# Nanobody mutations against a Mesorhizobium DUF982 protein

The target is a DUF982 domain-containing protein from Mesorhizobium.

Target sequence: MRSFSSPVYVRTDRLGLCYGVDHVQKAAEQLRKWSKRGPRWHKAMILCQSALEGDPIDPQIIRKAFQAAAKEADMLFPSD

Starting nanobody, numbered sequentially along the chain: EVQLVESGGGLVQAGGSLRLSCVASGIGANLKIMAWYRQPPGNERDWVATIRGGRTQYADSVKGRFTVSRDNAKNTLYLQMNSLEPEDTATYYCWDILRDIWGQGTLVTVSS

In silico complex, binder last:
Amino acid sequence: MRSFSSPVYVRTDRLGLCYGVDHVQKAAEQLRKWSKRGPRWHKAMILCQSALEGDPIDPQIIRKAFQAAAKEADMLFPSD
Amino acid sequence: EVQLVESGGGLVQAGGSLRLSCVASGIGANLKIMAWYRQPPGNERDWVATIRGGRTQYADSVKGRFTVSRDNAKNTLYLQMNSLEPEDTATYYCWDILRDIWGQGTLVTVSS
Repeated sequence: MRSFSSPVYVRTDRLGLCYGVDHVQKAAEQLRKWSKRGPRWHKAMILCQSALEGDPIDPQIIRKAFQAAAKEADMLFPSD
Repeated sequence: EVQLVESGGGLVQAGGSLRLSCVASGIGANLKIMAWYRQPPGNERDWVATIRGGRTQYADSVKGRFTVSRDNAKNTLYLQMNSLEPEDTATYYCWDILRDIWGQGTLVTVSS
């Protein structure tokens, strides 16, 4: 029950290719790979960790936090 | 409705100490997963510390100087700040992660 309402697309190490992050476990895995760890990264990681340990966190709150962390790290795949 | 109120901020000289409090009130208030953030003047909010259950985590810039603790009986979250530096000057906010609720902030000014 940790699925996002829609994927958040992030950059890969291959130019022009993206990876769809559609649930909390994938989001946590992506966050651990990123070296830019600002305040949005920490918020997203805390929420992911709490949800994975069974706390009842709305996945849409996590999605919003993850998207912000991706933007902060310049990992958000452009949709426009 | 749950509310968070920070207090304990003020002016302190470098090398000094302050203890901030964050009191949670309202029906259903609890302190399960809480964090402290700070916003230096002219900058974005930055993560300071997190407490979840009995586990604590700290930003590298405050490790060894700041300690977060919780008194569940008083619904109060604390941030003990020691060896304060001018770079610690900021408005400090507590955050109820589960409810996504922020307090109003308390200003800490560290002078040389």

All structures and effects on binding here are computed predictions, not measurements.

1. Carrying T50G and D100H, the binder is predicted to bind far worse than the starting design. Before the change, its CDR2 Thr50 rests against target Ile46, and its CDR3 Asp100 forms a salt bridge with target Lys43. Glycine removes the packing side chain and histidine the negative charge. The mutant cannot be placed reliably on the target, and either mutation could be responsible.

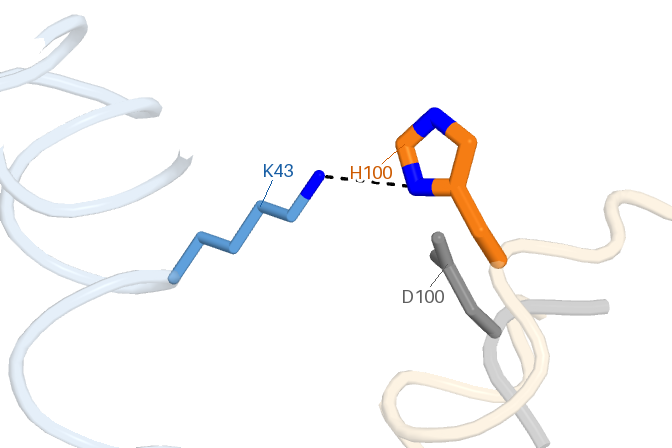
D100H beside target Lys43, with the old side chain in gray, the new one in orange and the target in blue. Throughout, dashed lines are the polar contacts of just the one model drawn; the description keeps to bonds found in a majority of the models.

2. In models of the complex, the T50K/D100Q mutant binds less favorably than the starting design. Lysine brings a long, charged chain to a position facing hydrophobic target Ile46, while glutamine cannot form a salt bridge with target Lys43. Both are plausible costs, but no dependable binding mode emerges to separate them.

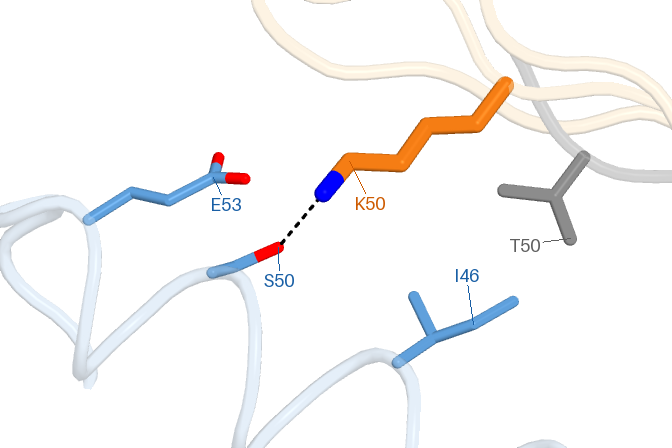
T50K with target Ile46, Ser50 and Glu53.

3. W95N with I97S reads as a non-event for predicted binding, so the starting design stays. In CDR3, Trp95 lies against target Lys43, and Ile97 against target Ile46 and Leu47. Asn95 makes no lasting contact, and Ser97 only grazes target Lys43, Leu47 and Ile61. The contacts do not explain why losing this packing is tolerated.

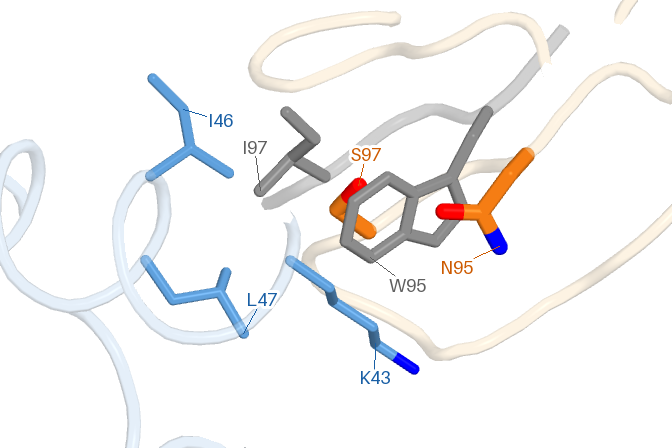
I97S and W95N with target Lys43, Ile46 and Leu47.

4. R52N is a predicted loss for binding relative to the starting design. Arg52 in CDR2 forms a salt bridge with target Glu53. Asparagine is shorter and neutral, and the mutant's placement becomes uncertain, which suggests that the arginine helps anchor the binder.

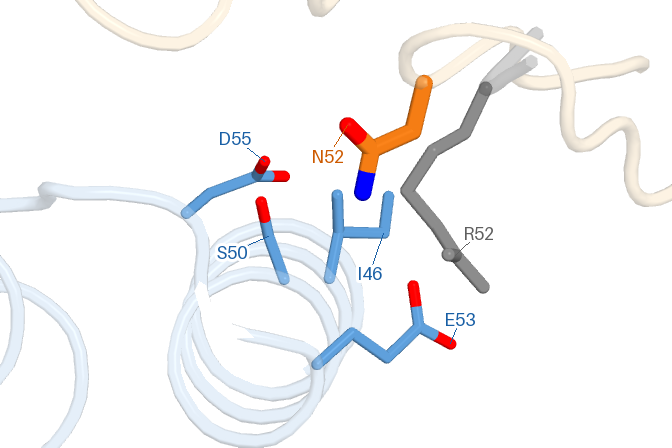
R52N with target Ile46, Ser50, Glu53 and Asp55.

5. With T50M and D100Y, the modelled association seems to deteriorate, and the starting design remains the best design so far. Methionine adds length where threonine met target Ile46, and tyrosine puts a neutral ring in place of the charge paired with target Lys43. The complex is too uncertain to show which change matters.

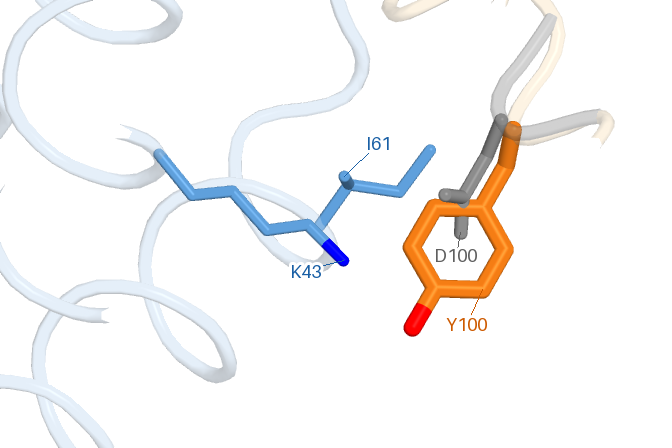
D100Y, with the mutant laid onto the earlier design's pose, beside target Lys43 and Ile61.

6. Per the model, T50S with W95F probably boosts affinity by a large margin, and this mutant becomes the best design so far. Binder Ser50 still meets target Ile46, and Phe95 still lies along target Lys43. Binder Leu98 also gains contact with target Ile61. The smaller side chains may let the surfaces settle together more comfortably, though neither mutation can be credited alone.

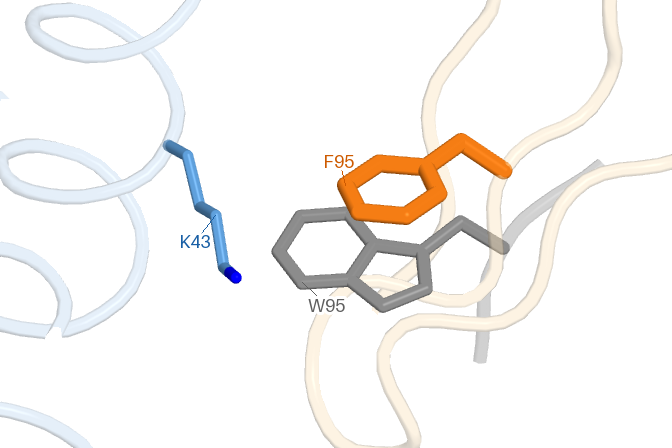
W95F beside target Lys43.

7. Carrying R52L and Q57A, the binder is expected to bind far worse than the best design so far. In that design, Arg52 lies against target Gln49 and Ser50, hydrogen-bonds to Gln49 and pairs with Glu53, whereas CDR2 Gln57 only brushes target Ile46 and Gln49. The mutant has no trustworthy placement. Leucine can make neither of the arginine's polar interactions, so R52L is the likelier cause.

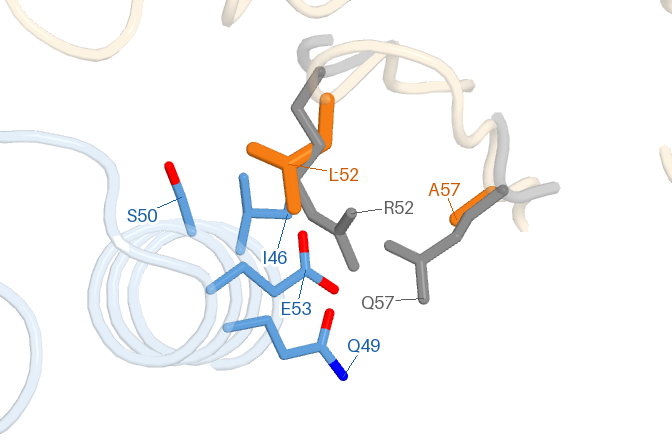
R52L and Q57A with target Ile46, Gln49, Ser50 and Glu53.

8. In the computed complex, the L98V mutant binds more favorably than the best design so far and replaces it. This CDR3 side chain shifts its packing from target Ile61 to target Ile57. The contact stays hydrophobic, and the shorter, branched valine may simply fit this patch better.

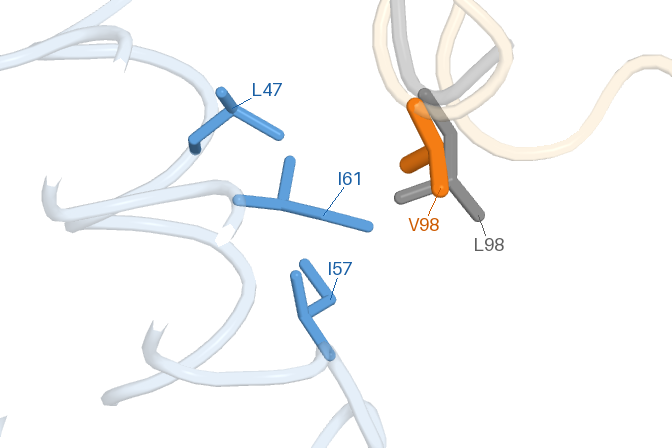
L98V with target Leu47, Ile57 and Ile61.

9. G54R with I97V comes out as a gain for predicted binding, and both are carried forward. Position 54 in CDR2 has no stable target contact as either glycine or arginine, while Val97 keeps the packing against target Ile46 and Leu47. Elsewhere, binder Ile33 gains contact with target Asp55, and framework Glu44 loses its salt bridge to target Arg40. The binder may be seated a little differently, but the share of each mutation is unknown.

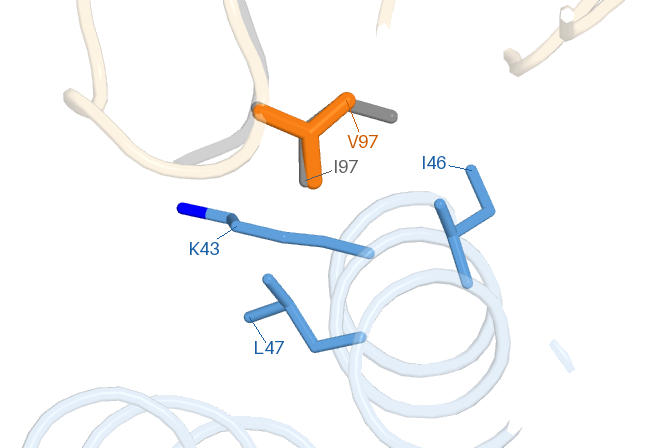
I97V with target Lys43, Ile46 and Leu47.

10. R52G is a computed loss for binding and is not kept. Glycine gives up the arginine's packing against target Ile46 and Gln49, its hydrogen bond to Gln49 and its salt bridge to Glu53. In CDR1, Lys32 and Ile33 both lose target Asp55, although Ile33 picks up target Ile57. Arg52 therefore appears to help position the neighboring loop too.

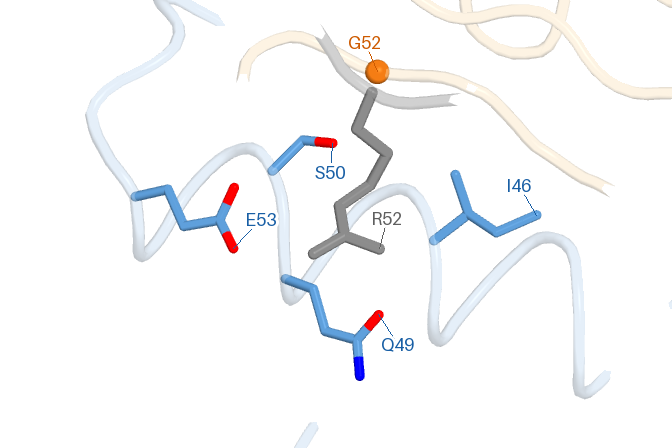
R52G with target Ile46, Gln49, Ser50 and Glu53.

11. With R55T, the predicted association seems to hold, and the best design so far is unchanged. Arg55 in CDR2 lies against target Glu53 and forms a salt bridge with it, while threonine makes no persistent contact. The bridge may be dispensable because binder Arg52 also pairs with Glu53, or because binder Glu44 regains target Arg40.

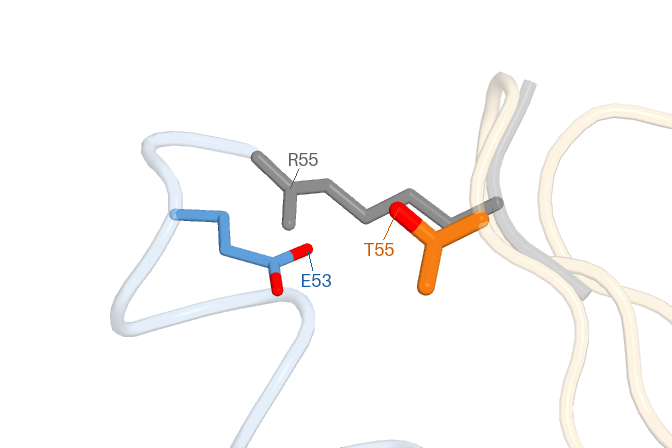
R55T beside target Glu53.

12. Per the model, R55W with Q57I probably lowers affinity sharply, and the pair is dropped. Tryptophan removes a positive charge next to target Glu53, isoleucine replaces a polar group skimming target Gln49, and no convincing complex results. Since threonine is tolerated at binder position 55, charge loss alone is an unlikely cause. The bulky ring, Q57I or their combination is more plausible.

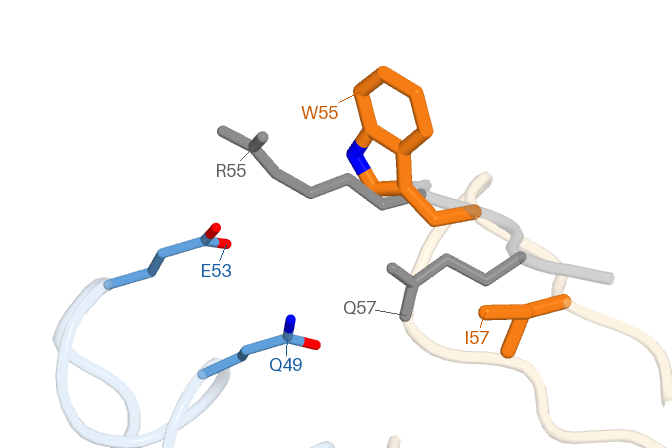
R55W and Q57I with target Gln49 and Glu53.

13. Carrying D100N, the binder is predicted to bind like the best design so far, which keeps Asp100. The salt bridge to target Lys43 becomes a hydrogen bond, and binder Glu44 again pairs with target Arg40. A similarly sized polar group seems sufficient, so losing this charge probably does not by itself explain mutants 1, 2 and 5.

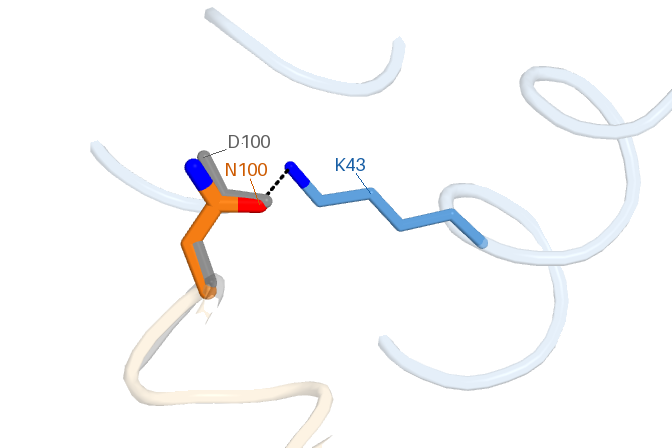
D100N beside target Lys43.

14. In models of the complex, the I33A mutant binds much less favorably than the best design so far. Ile33 in CDR1 sits against target Ser50 and Asp55, whereas alanine makes only glancing contact with target Ile46 and Ser50. Binder Lys32 also loses its salt bridge to Asp55. A methyl group is probably too small to support this part of the interface.

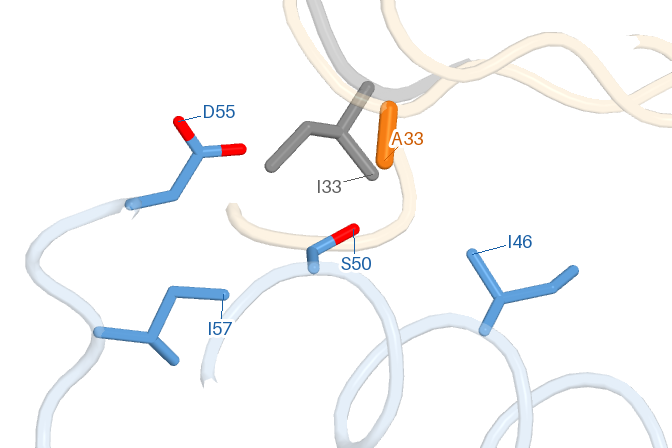
I33A with target Ile46, Ser50, Asp55 and Ile57.

15. I33F reads as a large loss for predicted binding, so Ile33 stays. Phenylalanine touches the same target residues, Ser50 and Asp55, and the contacts alone do not account for the drop. Taken with I33A, the result suggests that the site favors isoleucine's size and branched shape.

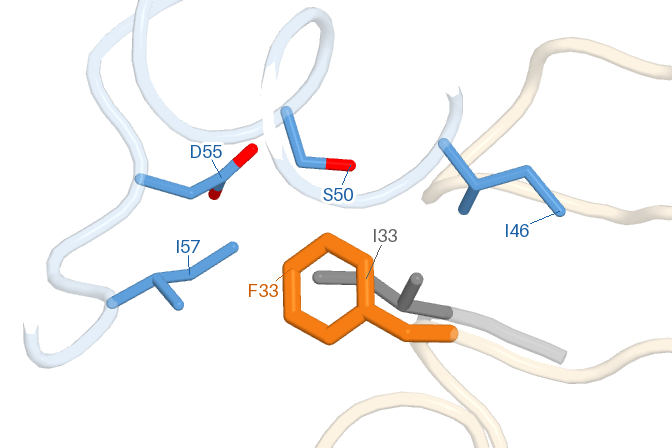
I33F with target Ile46, Ser50, Asp55 and Ile57.

16. S50D is predicted to be binding-neutral and is not adopted. Aspartate rests against target Ile46 as serine does, and binder Gln57 gains a hydrogen bond to target Gln49. A short side chain seems acceptable here even when charged, perhaps with help from the new bond.

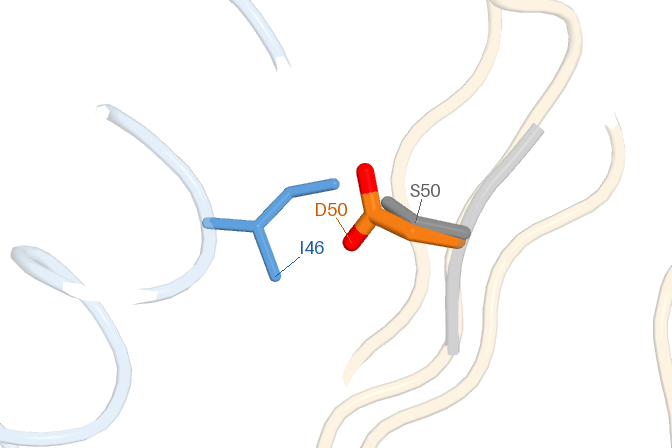
Binder mutation S50D beside target Ile46.

17. With R52K and F95Y, the modelled association seems to deteriorate greatly, and neither is kept. Lys52 touches target Ser50 and forms salt bridges with target Glu53 and Asp55, but lacks the arginine's contacts with Ile46 and Gln49. Binder Lys32 and Ile33 both lose Asp55. Tyr95 keeps the packing against target Lys43 and adds a hydrogen bond to it. Lys52 may be competing with CDR1 for Asp55, though a cost from tyrosine cannot be excluded.

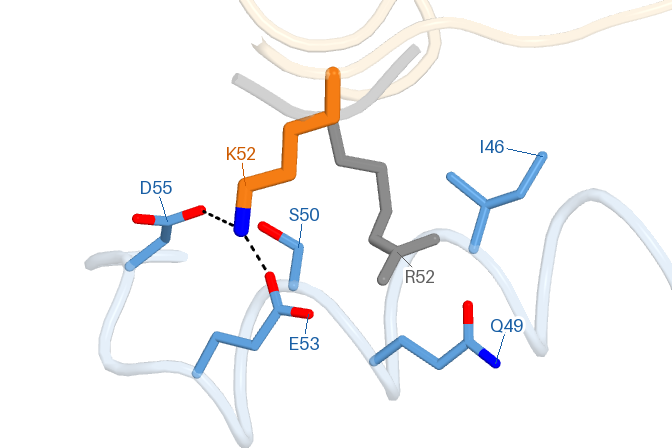
R52K with target Ile46, Gln49, Ser50, Glu53 and Asp55.

18. Per the model, S50Y with R52K probably lowers affinity far below that of the best design so far. Tyr50 still meets target Ile46, but is much bulkier than serine. Lys52 again pairs with target Glu53 and Asp55 without the hydrogen bond to Gln49, and binder Ile33 again loses Asp55. The repeated pattern casts suspicion on lysine, although R52K is never tested alone.

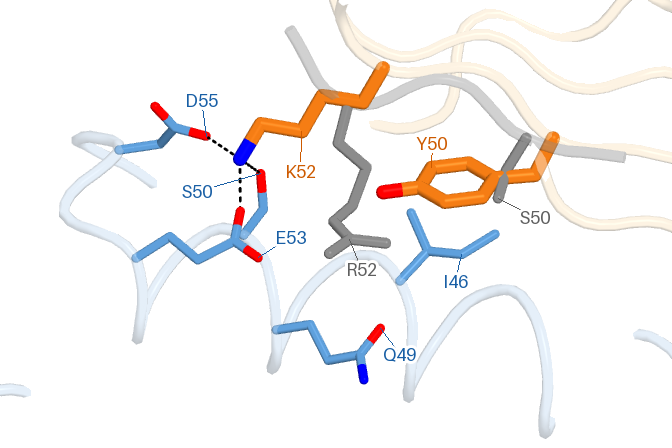
R52K and S50Y with target Ile46, Gln49, Ser50, Glu53 and Asp55.

The best design overall is mutant 9, which carries T50S, G54R, W95F, I97V and L98V. Its interface is modelled with confidence, and it is predicted to bind far better than the starting nanobody.

Final sequence: EVQLVESGGGLVQAGGSLRLSCVASGIGANLKIMAWYRQPPGNERDWVASIRGRRTQYADSVKGRFTVSRDNAKNTLYLQMNSLEPEDTATYYCFDVVRDIWGQGTLVTVSS

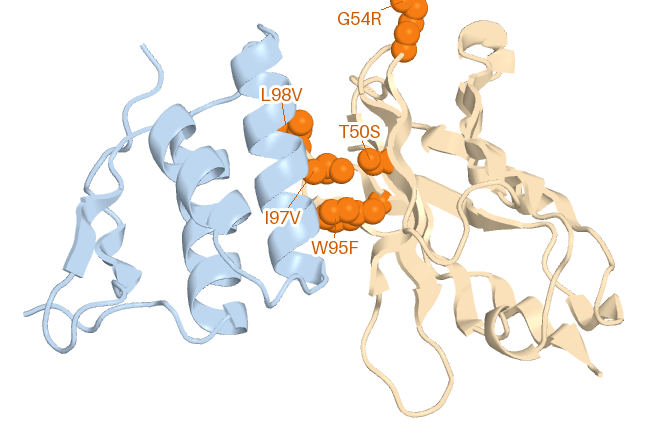
The whole final complex, with the target in pale blue, the binder in pale orange and the side chains that differ from the start as orange spheres.

Against this target, the predictions most clearly favor arginine at binder position 52 and isoleucine at 33. Arg52 combines packing, a hydrogen bond and a salt bridge across target Ile46, Gln49 and Glu53, and every mutant lacking it fares worse. Ile33 fits against target Ser50 and Asp55, beside the salt bridge from binder Lys32 to Asp55.

Along the target's helical face and adjoining loop, the predictions favor compact packing. The best combination has serine at binder position 50 against target Ile46, phenylalanine at 95 against Lys43, valine at 97 against Ile46 and Leu47, and valine at 98 against Ile57. Of these, only Val98 shows a gain in isolation. Framework Tyr37 and Trp47 contact target Pro39 and His42, but their importance is untested. The charges at binder positions 55 and 100 each appear optional, as threonine and asparagine respectively serve about as well.

The predictions argue against replacing Arg52, even with lysine, and against either a very small or an aromatic side chain at position 33. On the weaker evidence of paired mutations, they also disfavor glycine or large side chains at 50, histidine, glutamine or tyrosine at 100, and tryptophan at 55 together with isoleucine at 57.